The target is a DUF4326 domain-containing protein from Bosea, possibly just one domain of it, and the binder is a nanobody.

Target sequence: MSAPIRLQLSRRKGFDLQAVSQATNGLDAINVARPSILGNPFIVGTHGTRAECVRLFLAICDGLVPLTLGDGVFEAARAYPYVVEAQTRRLKGKNLACWCTRPKPGEADLCHAAVLLGWVNNDDVETRRAALLPICEAVR

Starting nanobody: EVQLVESGGGLVQAGESLRLSCAASGSSVRSLTVGWYRQPPGKQREGVAAIGSYDIELYAESVKGRFAISKANAKNTVYLQMNSLRPEDTAVYYCKVTDGKREYWGQGTQVTVSS

The two are predicted to dock like this:
């Protein structure tokens, strides 16, 4: 049984996410990039660097919202813990795909899809913390 | 059930520092999301700083660079270090924790900053 991984979407002609996912590790995939409801509401350039946007995404999954955000982004961010909770069973055990480039070996995957992988595949805080540690350290 | 005791408030002069403490019992602060909120005289309660279960820190823009939130897991206590205090920081400061289901609030501690 292979562990779920983060996949990169492609605009190349003939790209088939499910086919790539199955060929990689035999798991089904879910696209979590915007405009999906699971997309990162924090936009690189608008709300910060990639690391800052992932940091904010991790914070909203953890329920750390409204201290720093404007009204519109605030309302979307406030809803994310409930959205993630409602989607957990659907996402668990699946590869998750986004447009972000895959990280180099040894580098943290600064992508909200990588945060979601660690979140939905680990039910308790301590195992989840261990799974998310590389991202947490990189965005600190 | 989580119980919270705030301490460390007081009267200080502008430019001085205070450290607020929020001692928790009934659950580990390591696994909780903890926030500091304040209610200035005649105003609504507002968020000041928060630290999550993955140690990501958030700050209100008005306190960035002056306040620092931290956890001391061995003491099951969360701190708010408040530096370069200003009269507009005068408020009752509240500690709040959540385990994702329930919120628990402390009784509040008064901070008064005189010019």

The target's site combines helical residues, including R55, D62, W119, E126 and R129, with a loop running from G63 to T68. The nanobody meets it through CDR1 and CDR2. Every structure and binding effect here comes from computation, not measurement.

Each design modifies the incumbent, the best design so far, and is compared with it. Numbering is sequential along each chain, with no antibody scheme applied.

## Design 1: Y54E

Y54E, in CDR2, makes a poorer predicted binder. The tyrosine rests against the target's D62, W119, R128, R129 and L132, whereas glutamate settles against C136 and the pose shifts. The nearby arginines might seem to invite an acid, but it probably cannot replace the ring's broad surface.

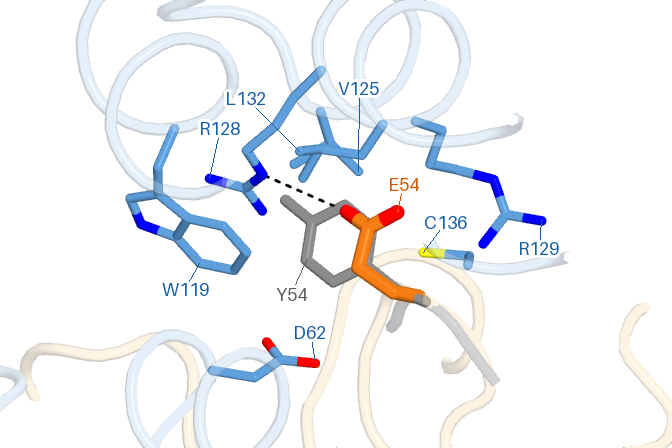
Y54E near target W119, R128 and R129, with the old side chain gray, the new one orange and target residues blue. Throughout, dashed lines are the polar contacts of just the one model drawn; the text counts only contacts that most of the models share.

## Design 2: A50N

A50N is predicted to be harmless. This CDR2 alanine only grazes the target's L64 and L67, and asparagine sits more firmly against L64. A polar amide may gain little from touching leucine, and the incumbent stays.

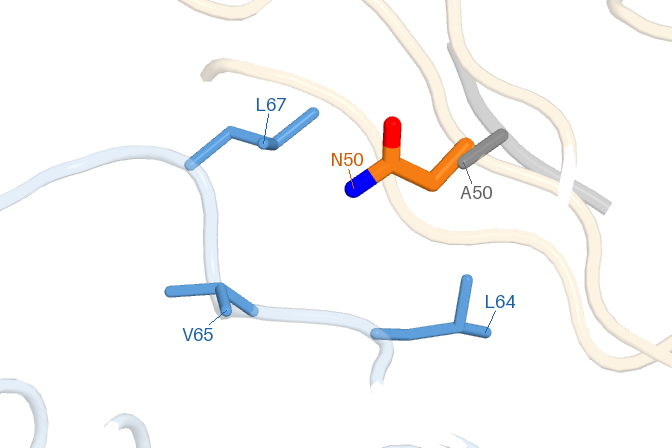
A50N beside target L64, V65 and L67.

## Design 3: Y59H

Predicted binding is essentially unchanged by Y59H. At the edge of CDR2, tyrosine brushes the target's L67 and T68, and histidine only T68. There seems to be little contact to lose.

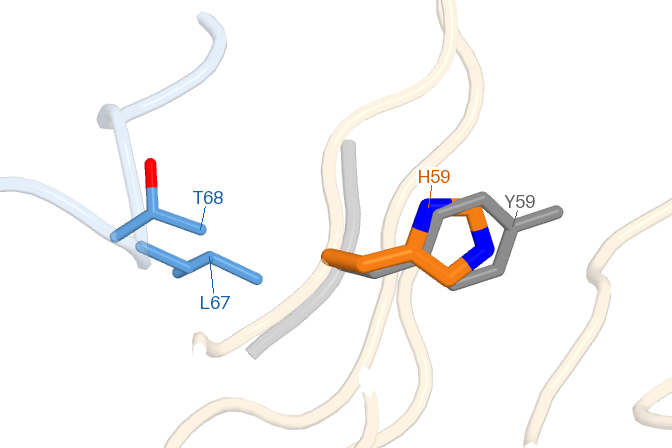
Y59H with target L67 and T68.

## Design 4: I51V

I51V is predicted to be tolerated, without displacing the incumbent. Both branched side chains make only glancing contact from CDR2 to the target's L64, so the missing carbon probably matters little.

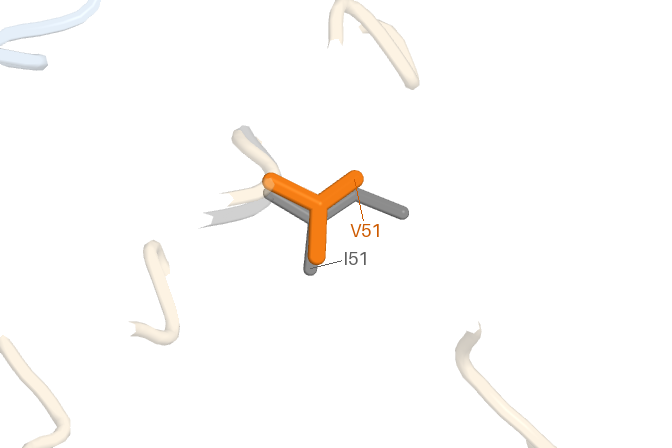
I51V, with no target residue close enough to be drawn.

## Design 5: L58E

With L58E, the nanobody is predicted to bind more weakly. Its CDR2 leucine lies against the target's A59 and L64, while glutamate merely skims these and R55, L56 and L67. A charge seems ill suited to this largely nonpolar patch.

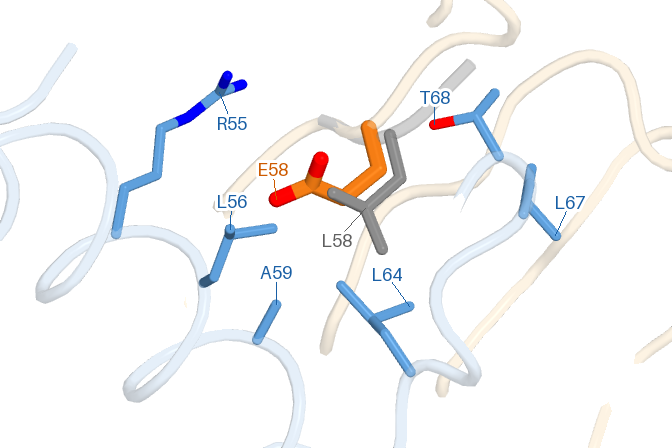
L58E among target R55, A59, L64 and L67.

## Design 6: S31Y/S53N

S31Y/S53N is predicted to boost binding and becomes the incumbent. In CDR1, S31 hardly reaches the target, but tyrosine leans on its V125 and E126 and hydrogen bonds to E126. In CDR2, N53 preserves the serine's hydrogen bond to target D62 and its backbone bonds to D62 and R129. The nanobody's R30 loses its packing against target R129.

The tyrosine's new contacts are a plausible source of the gain, but neither change is tested alone.

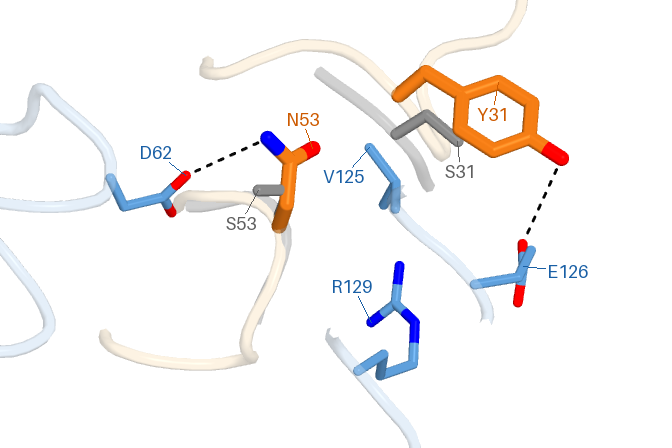
S31Y/S53N with target D62, V125, E126 and R129.

## Design 7: Y54F/L58P

Y54F/L58P is predicted to be harmful. Phenylalanine keeps the tyrosine's partners and adds the target's L58 and C136. Proline holds on to target L64 but gives up A59 and L67, which the incumbent's leucine also reaches. Despite new packing from the nanobody's D55 and I56, its E57 loses a backbone hydrogen bond to target R55.

Proline may distort this stretch of backbone, though the loss of the tyrosine hydroxyl could also be responsible.

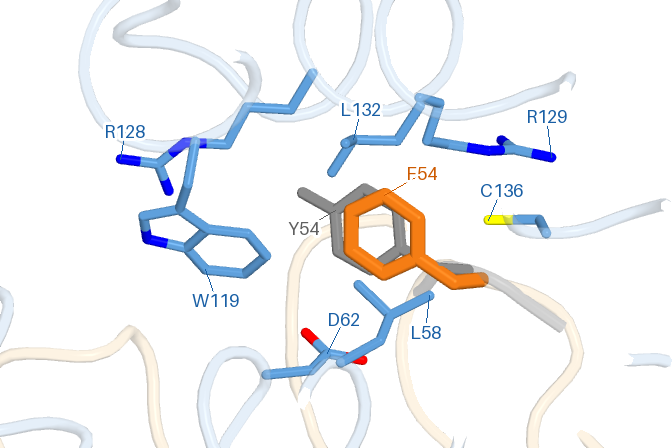
The Y54F change, with target D62, W119, R128 and R129.

## Design 8: Y54W

Y54W yields a far poorer predicted binder. Tryptophan retains the tyrosine's contacts with target D62, W119, R128, R129 and L132 and adds C136, so the contacts do not explain the drop. The larger ring may fit awkwardly.

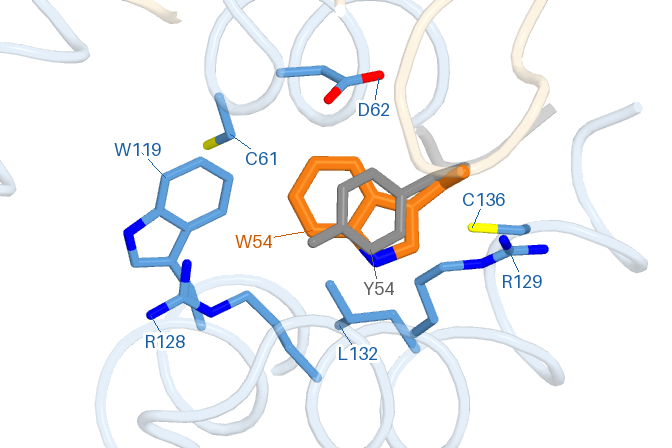
Y54W among target D62, W119, R128, R129 and C136.

## Design 9: I51A

I51A is predicted to be neutral and is not kept. Like isoleucine, alanine just brushes target L64. Elsewhere, the nanobody's N53, Y54 and D55 pick up packing and its R30 moves away from the like charge of target R129, to no net effect.

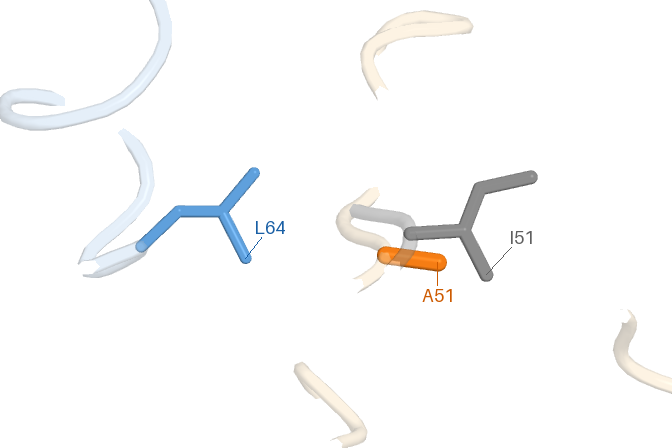
I51A near target L64.

## Design 10: T33L

T33L gives a better predicted binder and joins S31Y/S53N in the incumbent. The CDR1 threonine rests against target L64, while leucine covers D62 and G63 as well. Glycine has no side chain, so the longer hydrophobic residue probably fills open space at the start of the target's loop.

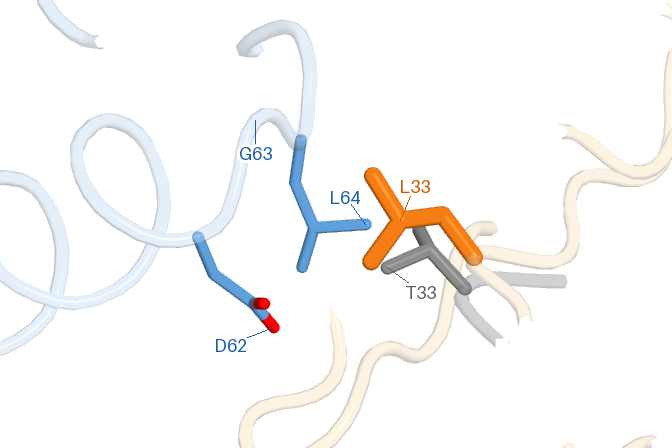
T33L against target D62, G63 and L64.

## Design 11: D55W

D55W is predicted to be tolerated but brings no gain. The CDR2 aspartate scarcely meets target R129, whereas tryptophan spreads across R129, L133 and C136. The contacts leave it unclear why this extra surface does not help.

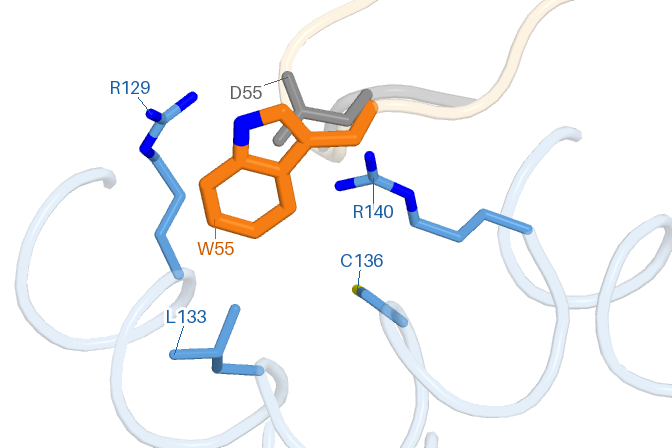
D55W alongside target R129, L133, C136 and R140.

## Design 12: I51V

On the current incumbent, I51V is again predicted to be harmless. Valine and isoleucine both stay at the fringe of target L64, and isoleucine is retained.

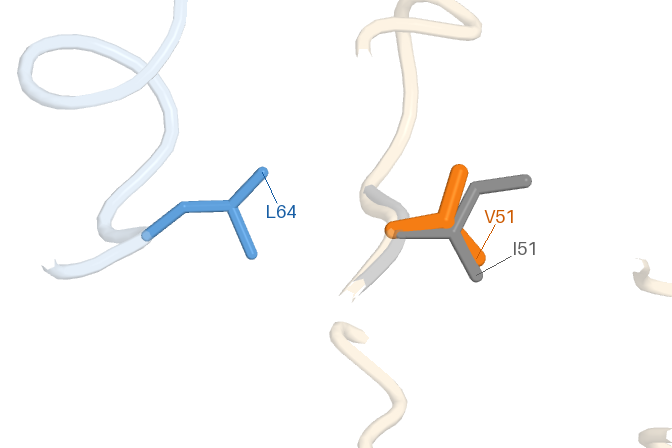
I51V near target L64.

## Design 13: G52Y/E57D

G52Y/E57D is predicted to be severely damaging. In the incumbent's CDR2, G52 lightly touches target D62 and L64, and E57 makes a backbone hydrogen bond to target R55. The variant cannot be placed reliably, so its contacts are unknown. Tyrosine may not fit where glycine sat, but the shorter acid cannot be ruled out as a cause.

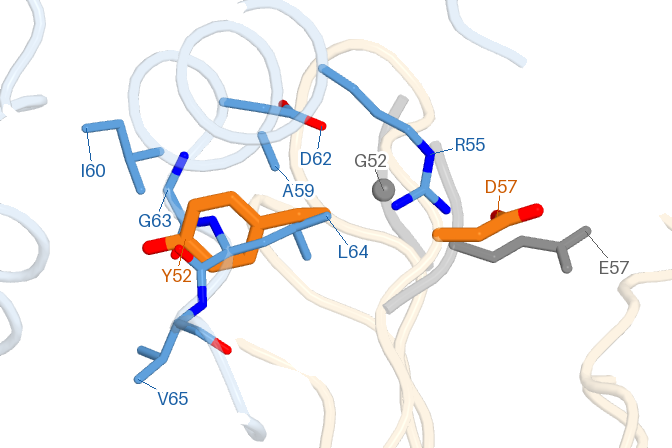
G52Y/E57D laid onto the incumbent's pose, near target R55, D62 and L64.

## Design 14: Y59I

Y59I leaves predicted binding about where it was. Isoleucine keeps the tyrosine's faint contact with target L67 and drops T68, while the nanobody's I56 gains packing against target C136. As with histidine, position 59 looks peripheral, and tyrosine stays.

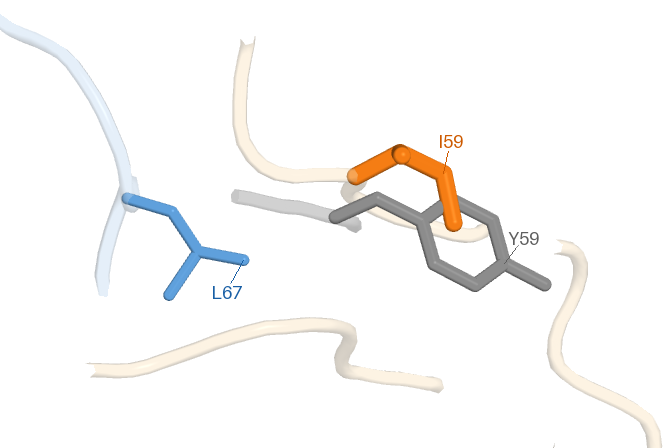
Y59I beside target L67.

## Design 15: L58N

L58N is predicted to diminish binding sharply. The leucine contacts target A59, L64 and L67, while asparagine lies against P66 and L67 and hydrogen bonds to the backbone of L67. That bond apparently cannot make up for lost nonpolar contact with A59 and L64, echoing the glutamate result.

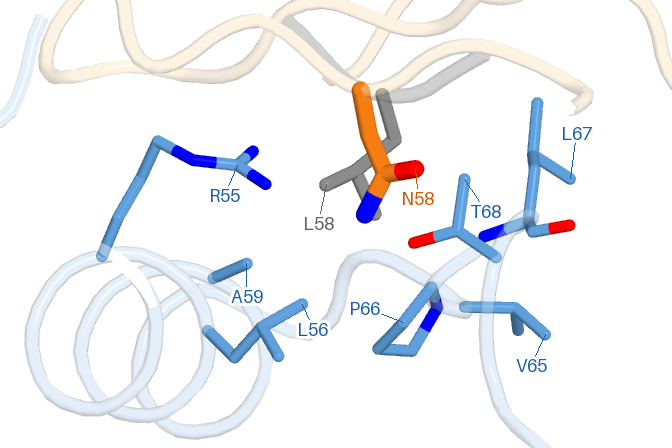
L58N with target A59, P66 and L67.

## Design 16: Y54W

With L33 now in the nanobody, Y54W is still predicted to bind far more weakly. Tryptophan again adds target C136 to the tyrosine's contacts. The repeat suggests that shape matters more here than extra surface.

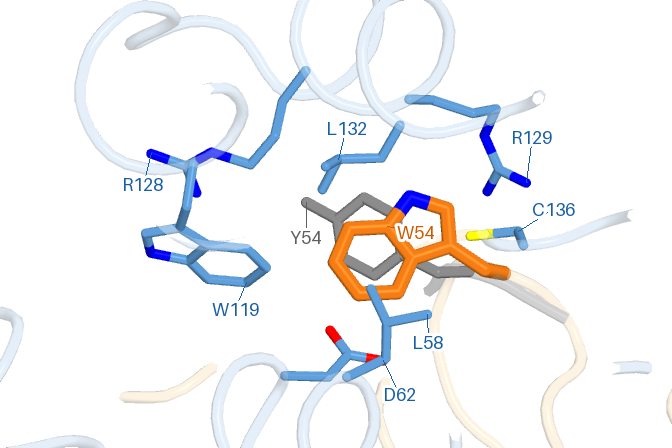
Y54W among target D62, W119, R129, L132 and C136.

## Design 17: A50L

A50L is predicted to be advantageous and becomes the incumbent. Where alanine only grazes target L64 and L67, leucine sits firmly against L67, and the nanobody's L58 gives up its own packing there. Since asparagine made no difference at position 50, the benefit probably comes from nonpolar bulk that reaches L67.

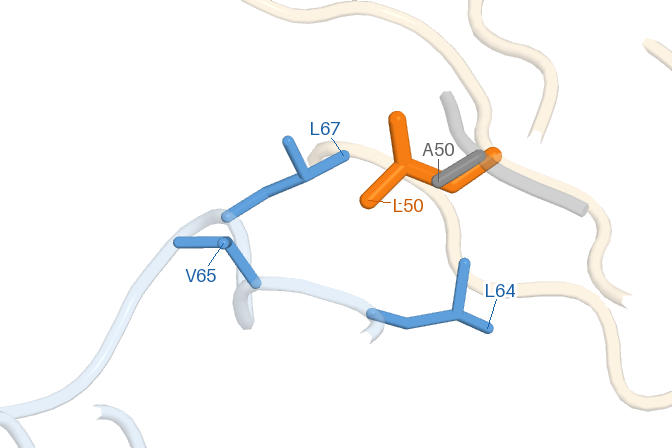
A50L beside target L64, V65 and L67.

## What this target wants

The best design carries S31Y/T33L/A50L/S53N. It is a far better predicted binder than the starting nanobody, and its interface is modelled with confidence.

Final nanobody: EVQLVESGGGLVQAGESLRLSCAASGSSVRYLLVGWYRQPPGKQREGVALIGNYDIELYAESVKGRFAISKANAKNTVYLQMNSLRPEDTAVYYCKVTDGKREYWGQGTQVTVSS

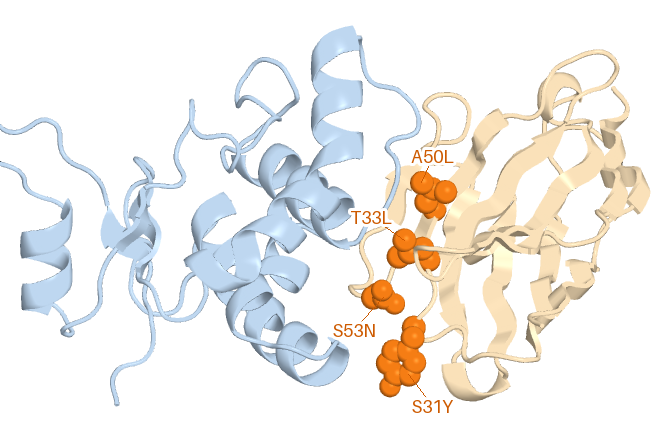
The final complex, with the target pale blue, the nanobody pale orange and the changed side chains as orange spheres.

The predictions favor leucines facing the target's loop: nanobody L33 over D62, G63 and L64, nanobody L50 against L67, and nanobody L58 against A59 and L64. On the helices, they favor tyrosine at position 54, lying against target W119, R128, R129 and L132. They also favor Y31 and N53 as a pair, hydrogen bonding to target E126 and D62 respectively.

The modelled interface retains the salt bridge from R30 to target E126, the packing of I56 against target R55 and L58, and the backbone bond from E57 to target R55, though none is tested alone. Nanobody positions 51, 55 and 59 accept the substitutions tried without predicted gain.

The predictions argue against glutamate or tryptophan at position 54, glutamate or asparagine at 58, and the combinations Y54F/L58P and G52Y/E57D. Added contact alone is no guarantee: the size and chemistry of a side chain appear to need matching to the patch it covers.